Mutating a nanobody against a Tox-ART-HYD1 domain

The surface this nanobody covers is mostly loop, with a few helical residues and a little strand, and it mixes hydrophobic side chains with polar and charged ones. It belongs to a Tox-ART-HYD1 domain-containing protein from Gammaproteobacteria. Every structure here, and every verdict on binding, is computed rather than measured.

Target sequence: MSCTRVRHYTNRKGSTAIKESGMIKAQDNNRFYVELANKKPLNQLEAETKYRIKEGRGRDYVETDVPTELLEWKVNPAYHTKELTVKGDVFLKNPEIIQRK

Starting nanobody: QVQLQESGGGSVQAGGSLKLSCAASGRTSSINFMGWFRQAPGQDREFVATINRAGNAIYADSVKGRFTISRDNAKNTGYLQMNSLKPEDTAVYYCAAAGENGGYYESDYDYWGQGTQVTVSS

Predicted structure:
């Protein structure tokens, strides 16, 4: 079983919920969105612009190891760009939770 | 040292329900995850569900909506409520426990029960 380190951007409510529950919960499509944690994290504006996420949802981020088999690139039908997703809810493994000002 | 003992297995008709219990003893304060795996004859042991100390749970796709995992931290006991049982749910069910890391894989779990048989007849 192999793991991949990923970064999930979220707002303060989301990062606090993740810290308290010990897990990242999937959205209605049974997936949550990530980037590979192999480069420095984006600031809030950069993340919100690059990933087309709602204002405020790029504020904080969570880094965690996830099973590599749960990763799937999916094509965004509106923009024809690939988005990296994790299938299902995932318990945190070796997490780093960054709550930014 | 943690010991796990399953109970509540048995035979039931398809569509029926069973509730499994897993009593933990020993150094139970170190347990963060309690989970259930199952093994049908001739098959590999497969993940069913797991729950952390905070009460957050993950389920295998094959059991979502039918099974509910829970735990009573004061009693060091985990539970698996199994509803709408199908013949394909027939297996030996194993309780498992882990400290820091729990998840989908057998290798995530440090402690194992001996198993309890569940048989679902059509």
């Amino acid at each position: 079983m192999s793991c991949t380190r990923v970064r999930h951007y979220t707002n303060r409510k989301g990062s606090t919920a993740i810290k308290e529950s010990g897990m990242i919960k999937a959205q209605d499509n049974n997936r949550f969105y990530v980037e590979l944690a192999n480069k420095k994290p984006l600031n809030q504006l950069e993340a919100e612009t690059k990933y087309r996420i709602k204002e405020g949802r790029g504020r904080d981020y969570v880094e965690t190891d996830v099973p590599t088999e749960l990763l799937e690139w999916k094509v965004n039908p509106a923009y024809h760009t690939k988005e990296l997703t994790v299938k299902g809810d995932v318990f945190l493994k070796n997490p780093e939770i960054i709550q930014r000002k | 040292q943690v010991q796990l003992q399953e109970s509540g297995g048995g035979s039931v008709q398809a569509g029926g329900s069973l509730k499994l219990s897993c009593a933990a003893s020993g150094r139970t304060s170190s347990i963060n995850f309690m989970g259930w795996f199952r093994q049908a004859p001739g098959q590999d042991r497969e993940f069913v569900a797991t729950i952390n100390r905070a009460g957050n749970a993950i389920y295998a796709d094959s059991v979502k909506g039918r099974f509910t995992i829970s735990r009573d931290n004061a009693k060091n006991t985990g539970y698996l409520q199994m509803n709408s049982l199908k013949p394909e749910d027939t297996a030996v069910y194993y309780c498992a426990a882990a400290g820091e890391n729990g998840g989908y894989y057998e290798s995530d779990y440090d402690y194992w029960g001996q198993g309890t048989q569940v048989t679902v007849s059509s």

Numbering runs sequentially along each chain and follows no antibody scheme. Each mutant changes one nanobody residue in the parent, the best design so far.

1. Q: Ala57 in CDR2 only grazes target Met23 and Phe91. Would Ala57Tyr tighten or loosen the predicted grip? A: Neither, likely, so the parent stays. Tyrosine makes the same glancing contact, suggesting that its ring finds little use here. A salt bridge from framework Asp61 to target Lys87 disappears at no evident cost.

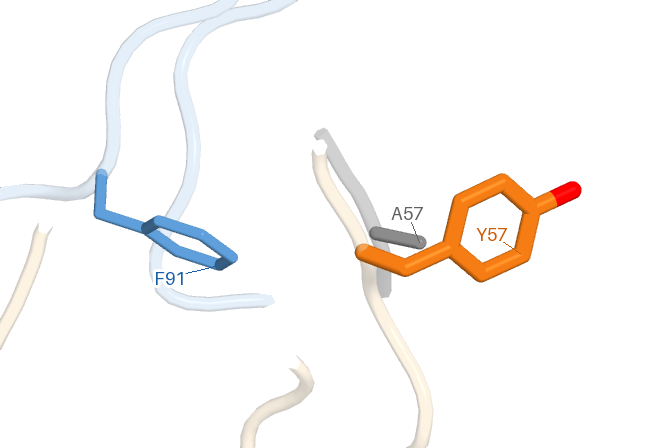
Ala57Tyr near target Phe91, with the old side chain in gray, the new one in orange and the target in blue. Dashes in these pictures mark polar contacts in a single prediction; the text counts only contacts that most of the models share.

2. Q: Phe33 in CDR1 rests against target Phe91. Is Phe33Arg predicted to bind more strongly or more weakly than the parent? A: Far more weakly, and it is discarded. The mutant cannot be placed reliably on the target. A flexible, charged side chain is probably a poor substitute for a ring in this hydrophobic contact.

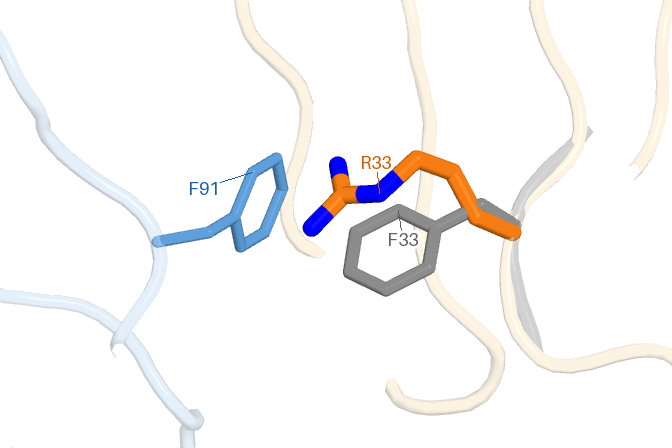
Phe33Arg overlaid on the parent's pose, beside target Phe91.

3. Q: Tyr104 in CDR3 leans on target Leu70 and hydrogen-bonds to the backbone of target Asp89. Would Tyr104Arg strengthen the modelled grip? A: Yes, and it becomes the parent. Arginine keeps the hydrogen bond, while the Leu70 contact and the bridge from Asp61 to target Lys87 both go. These contacts do not explain the gain.

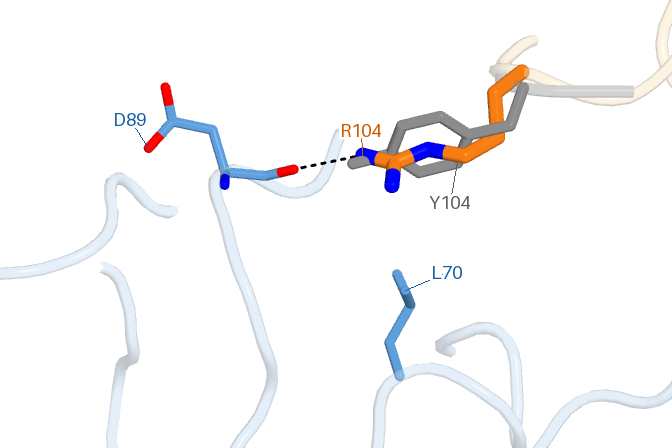
Tyr104Arg with target Leu70 and Asp89.

4. Q: Ile58 in CDR2 lies against target Met23, Asp89 and Phe91. Is predicted binding with Ile58Asn better, worse or tied? A: Much worse, so isoleucine stays. No convincing binding arrangement emerges. A polar amide probably cannot replace the hydrocarbon that fits against the target's methionine and phenylalanine.

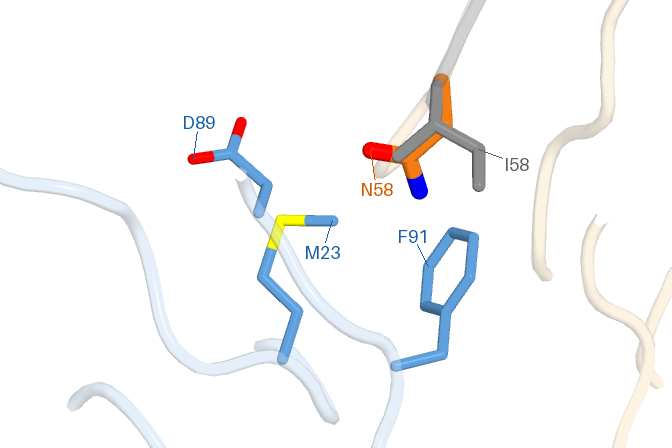
Ile58Asn superimposed on the parent's pose, with target Met23, Asp89 and Phe91.

5. Q: Tyr105 in CDR3 contacts target Met1, Pro67 and Glu69, hydrogen-bonding to the last. Is Tyr105Trp worth synthesizing for tighter binding? A: No, it is predicted to bind worse and is dropped. Tryptophan touches the same residues but loses the bond to Glu69. Nanobody Arg104 also loses its bond to target Asp89, although Asn56 gains contact with target Phe91. Tyrosine's pairing of ring and hydroxyl seems to suit this site.

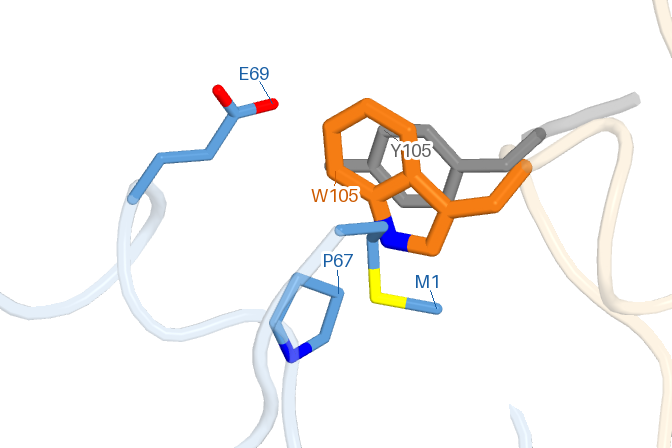
Tyr105Trp with target Met1, Pro67 and Glu69.

6. Q: Asp108 in CDR3 forms a salt bridge with target Lys93. Is Asp108Glu favourable or unfavourable for predicted binding? A: Favourable, and it is carried forward. Glutamate gives up the bridge and settles against target Met1. Its extra methylene may provide the reach, and an exposed salt bridge can be worth little when water competes for both charges.

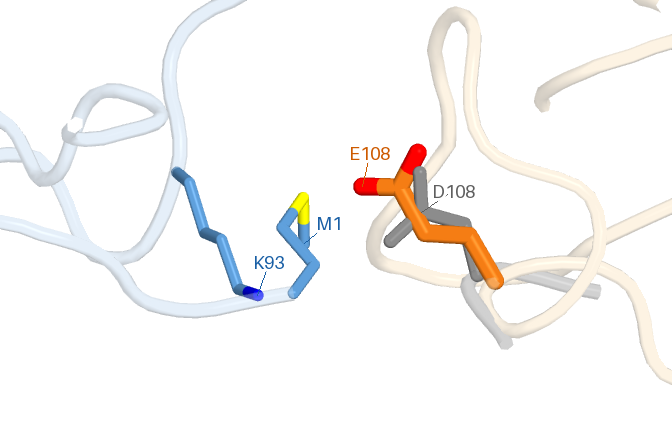
Asp108Glu with target Met1 and Lys93.

7. Q: Asn52 in CDR2 hydrogen-bonds to the backbone of target Ser21 and touches target Phe91. Would Asn52Ile tighten or loosen the computed grip? A: Loosen it greatly, so the parent stands. The mutant's position on the target becomes uncertain. Isoleucine's side chain cannot hydrogen-bond, and a compact amide that meets the target backbone is probably what this spot needs.

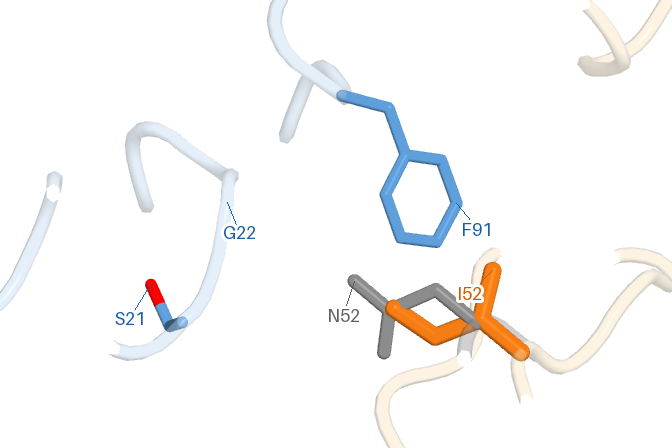
Asn52Ile with target Ser21, Gly22 and Phe91.

8. Q: In the current parent, Asn56 in CDR2 touches target Ser21 and Met23. Is Asn56Ser expected to be a stronger or weaker binder? A: Stronger, making it the new parent. Serine keeps the Met23 contact and hydrogen-bonds to the Ser21 backbone. Asparagine made such a bond in the starting design but not in the parent, so the shorter side chain may hold it more readily.

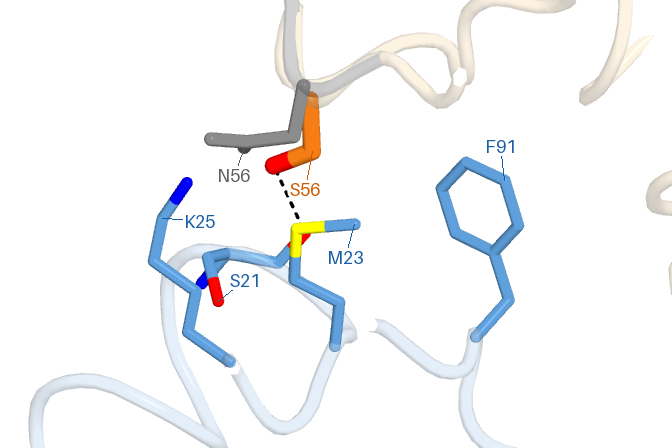
Asn56Ser with target Ser21, Met23, Lys25 and Phe91.

9. Q: Phe33 still sits against target Phe91. Would Phe33Ile strengthen predicted binding? A: No, it weakens the grip and is set aside. Isoleucine still reaches Phe91, and nanobody Asn101 gains packing and a backbone hydrogen bond with target Leu92. The loss is milder than with arginine, suggesting that hydrophobicity helps but an aromatic ring fits best.

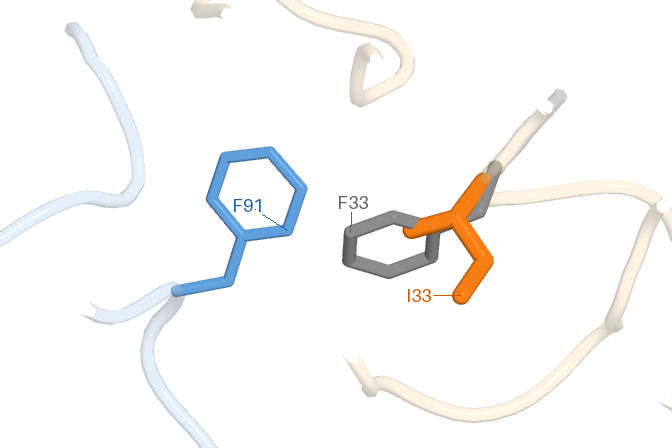
Phe33Ile beside target Phe91.

10. Q: Asn52 links the backbone of target Ser21 with target Phe91. Is the prediction for Asn52Arg better, worse or a tie? A: Far worse, and asparagine is retained. Again no dependable pose appears. Arginine can donate hydrogen bonds but is probably too long, so both size and polarity seem to matter.

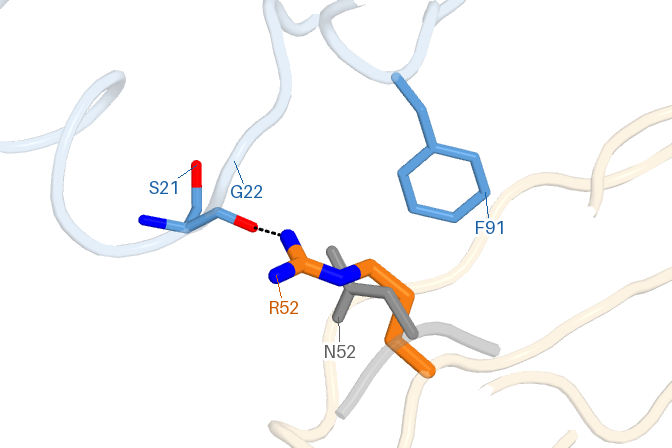
Asn52Arg with target Ser21, Gly22 and Phe91.

11. Q: Tyr105 covers target Met1 and Pro67 and bonds to target Glu69. Is Tyr105Ser worth making for a tighter grip? A: No, it is expected to bind worse, so tyrosine remains. Serine merely brushes Met1. It has a hydroxyl, but apparently needs the ring to fill the space and reach Glu69.

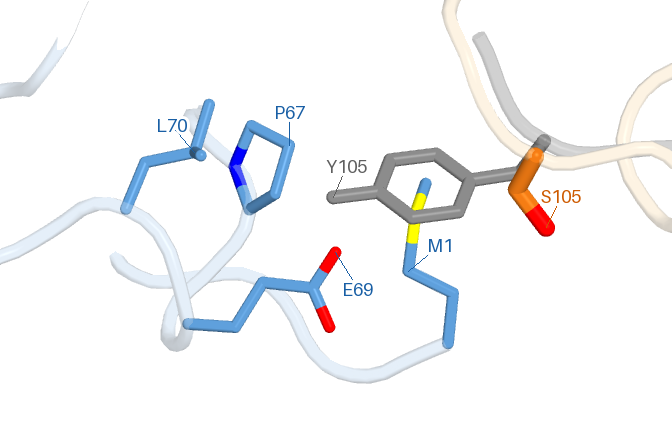
Tyr105Ser with target Met1, Pro67, Glu69 and Leu70.

12. Q: Ser56 bonds to the backbone of target Ser21 and touches target Met23. Is Ser56Ile favourable or unfavourable in the model? A: Unfavourable, and serine stays. Isoleucine contacts target Ser21, Met23 and Phe91, and nanobody Asn101 gains a hydrogen bond to target Asn94. The bond to Ser21 is gone, however, and the added contacts apparently do not repay it.

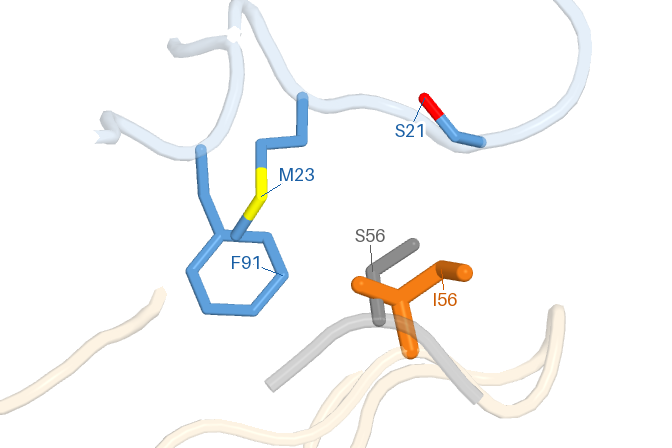
Ser56Ile with target Ser21, Met23 and Phe91.

13. Q: Ile58 nestles against target Met23, Asp89 and Phe91. Would Ile58His tighten or loosen the predicted hold? A: Loosen it sharply, so it is not kept. As with asparagine, no trustworthy complex results. Histidine is flat and polar, whereas this site seems to want a branched hydrophobic side chain.

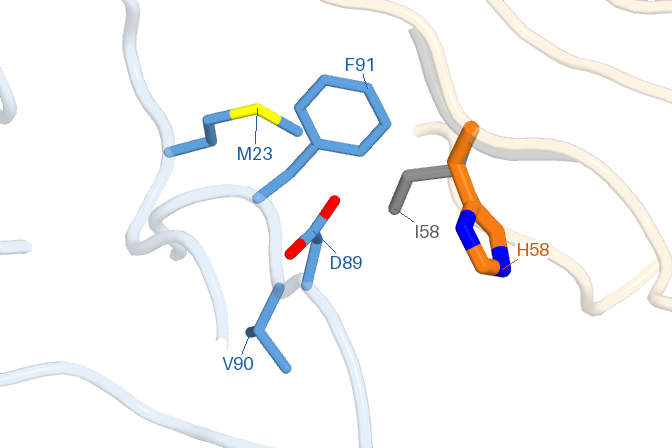
Ile58His laid over the parent's pose, with target Met23, Asp89, Val90 and Phe91.

14. Q: Asn101 in CDR3 lies against target Lys93. Is Asn101Asp predicted to be stronger or weaker than the parent? A: Neither, about on par, and the parent is unchanged. Aspartate keeps the contact but forms no salt bridge, which may be why the negative charge brings no benefit.

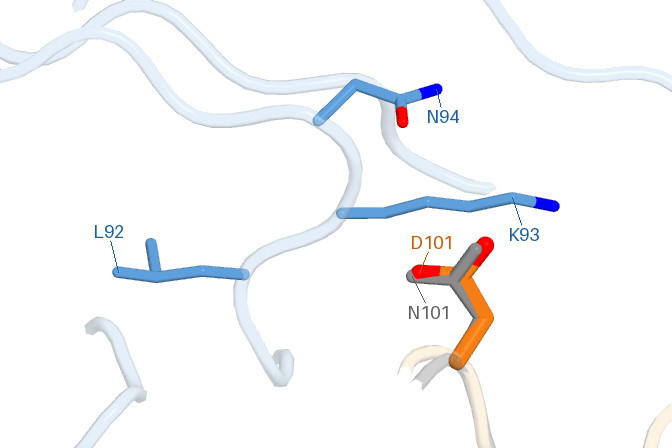
Asn101Asp with target Leu92, Lys93 and Asn94.

15. Q: Thr50 in CDR2 touches target Phe91. Would Thr50Val strengthen the computed grip? A: Yes, and this mutant takes over as parent. Valine keeps the contact and has nearly the same shape, with a methyl replacing the hydroxyl. Removing a polar group beside the aromatic ring is the likely benefit.

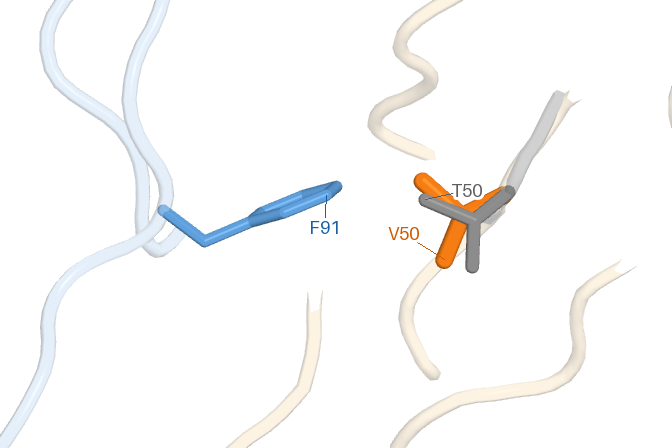
Thr50Val beside target Phe91.

16. Q: Arg104 hydrogen-bonds to the backbone of target Asp89. Is modelled binding with Arg104Thr better, worse or tied? A: About tied, so arginine stays. Threonine makes no lasting contact with the target, implying that neither the bond nor the charge is essential. The earlier gain here may have come mainly from removing tyrosine.

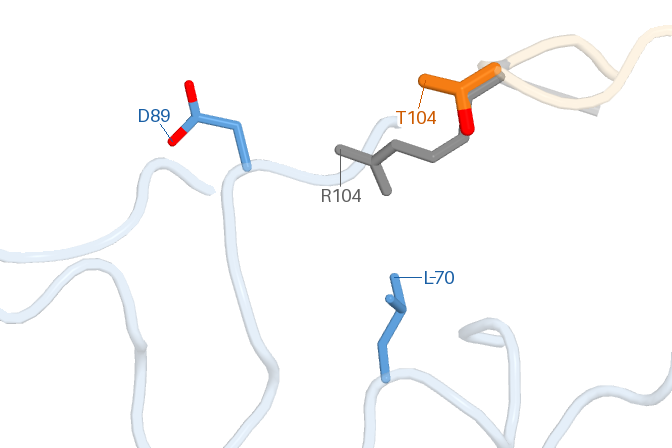
Arg104Thr with target Leu70 and Asp89.

17. Q: Gly102 in CDR3 only skims target Phe91. Is Gly102Met worth synthesizing for higher affinity? A: No, it is predicted to bind worse and is left out. Methionine reaches target Met1, Cys3, Val66, Pro67 and Lys93, while nanobody Asn101 loses its Lys93 contact. Despite the broader packing, the side chain may crowd the loop or restrict a shape that glycine allows.

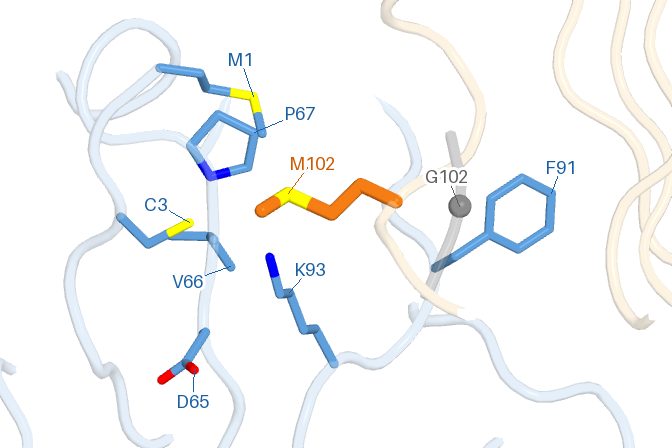
Gly102Met with target Met1, Cys3, Val66, Pro67, Phe91 and Lys93.

The best design carries Thr50Val/Asn56Ser/Tyr104Arg/Asp108Glu. It is predicted to bind far better than the starting nanobody, and its interface is modelled with confidence.

Final nanobody: QVQLQESGGGSVQAGGSLKLSCAASGRTSSINFMGWFRQAPGQDREFVAVINRAGSAIYADSVKGRFTISRDNAKNTGYLQMNSLKPEDTAVYYCAAAGENGGRYESEYDYWGQGTQVTVSS

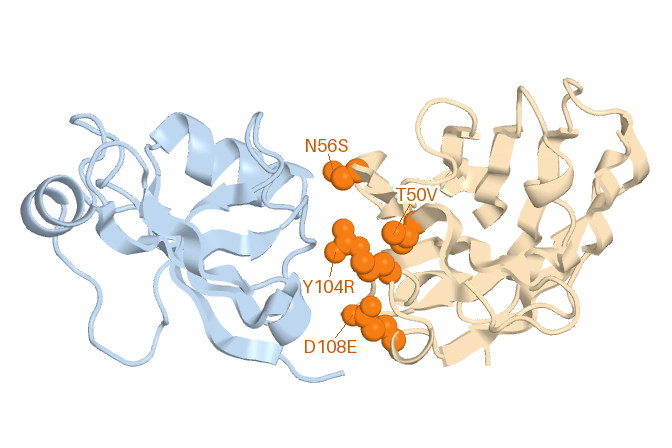
The final complex, with the target in pale blue, the nanobody in pale orange and the mutated side chains as orange spheres.

The predictions favour a hydrophobic cluster around target Phe91, with an aromatic ring at nanobody position 33, valine at 50 and isoleucine at 58. Beside it, they favour small polar residues, Asn52 and Ser56, hydrogen-bonded to the backbone of target Ser21. In CDR3 they prefer Tyr105, whose ring meets target Met1 and Pro67 and whose hydroxyl can reach target Glu69, along with Glu108 against target Met1. Nanobody positions 57 and 101 tolerate the changes tried, and arginine or threonine serves at 104.

The changes to avoid, on these predictions, are charge at nanobody position 33, polar groups at 58, long or hydrophobic side chains at 52, a bulky hydrophobe at 56 or 102, and a smaller or larger replacement for Tyr105. Extra contacts alone do not ensure better predicted binding to this target.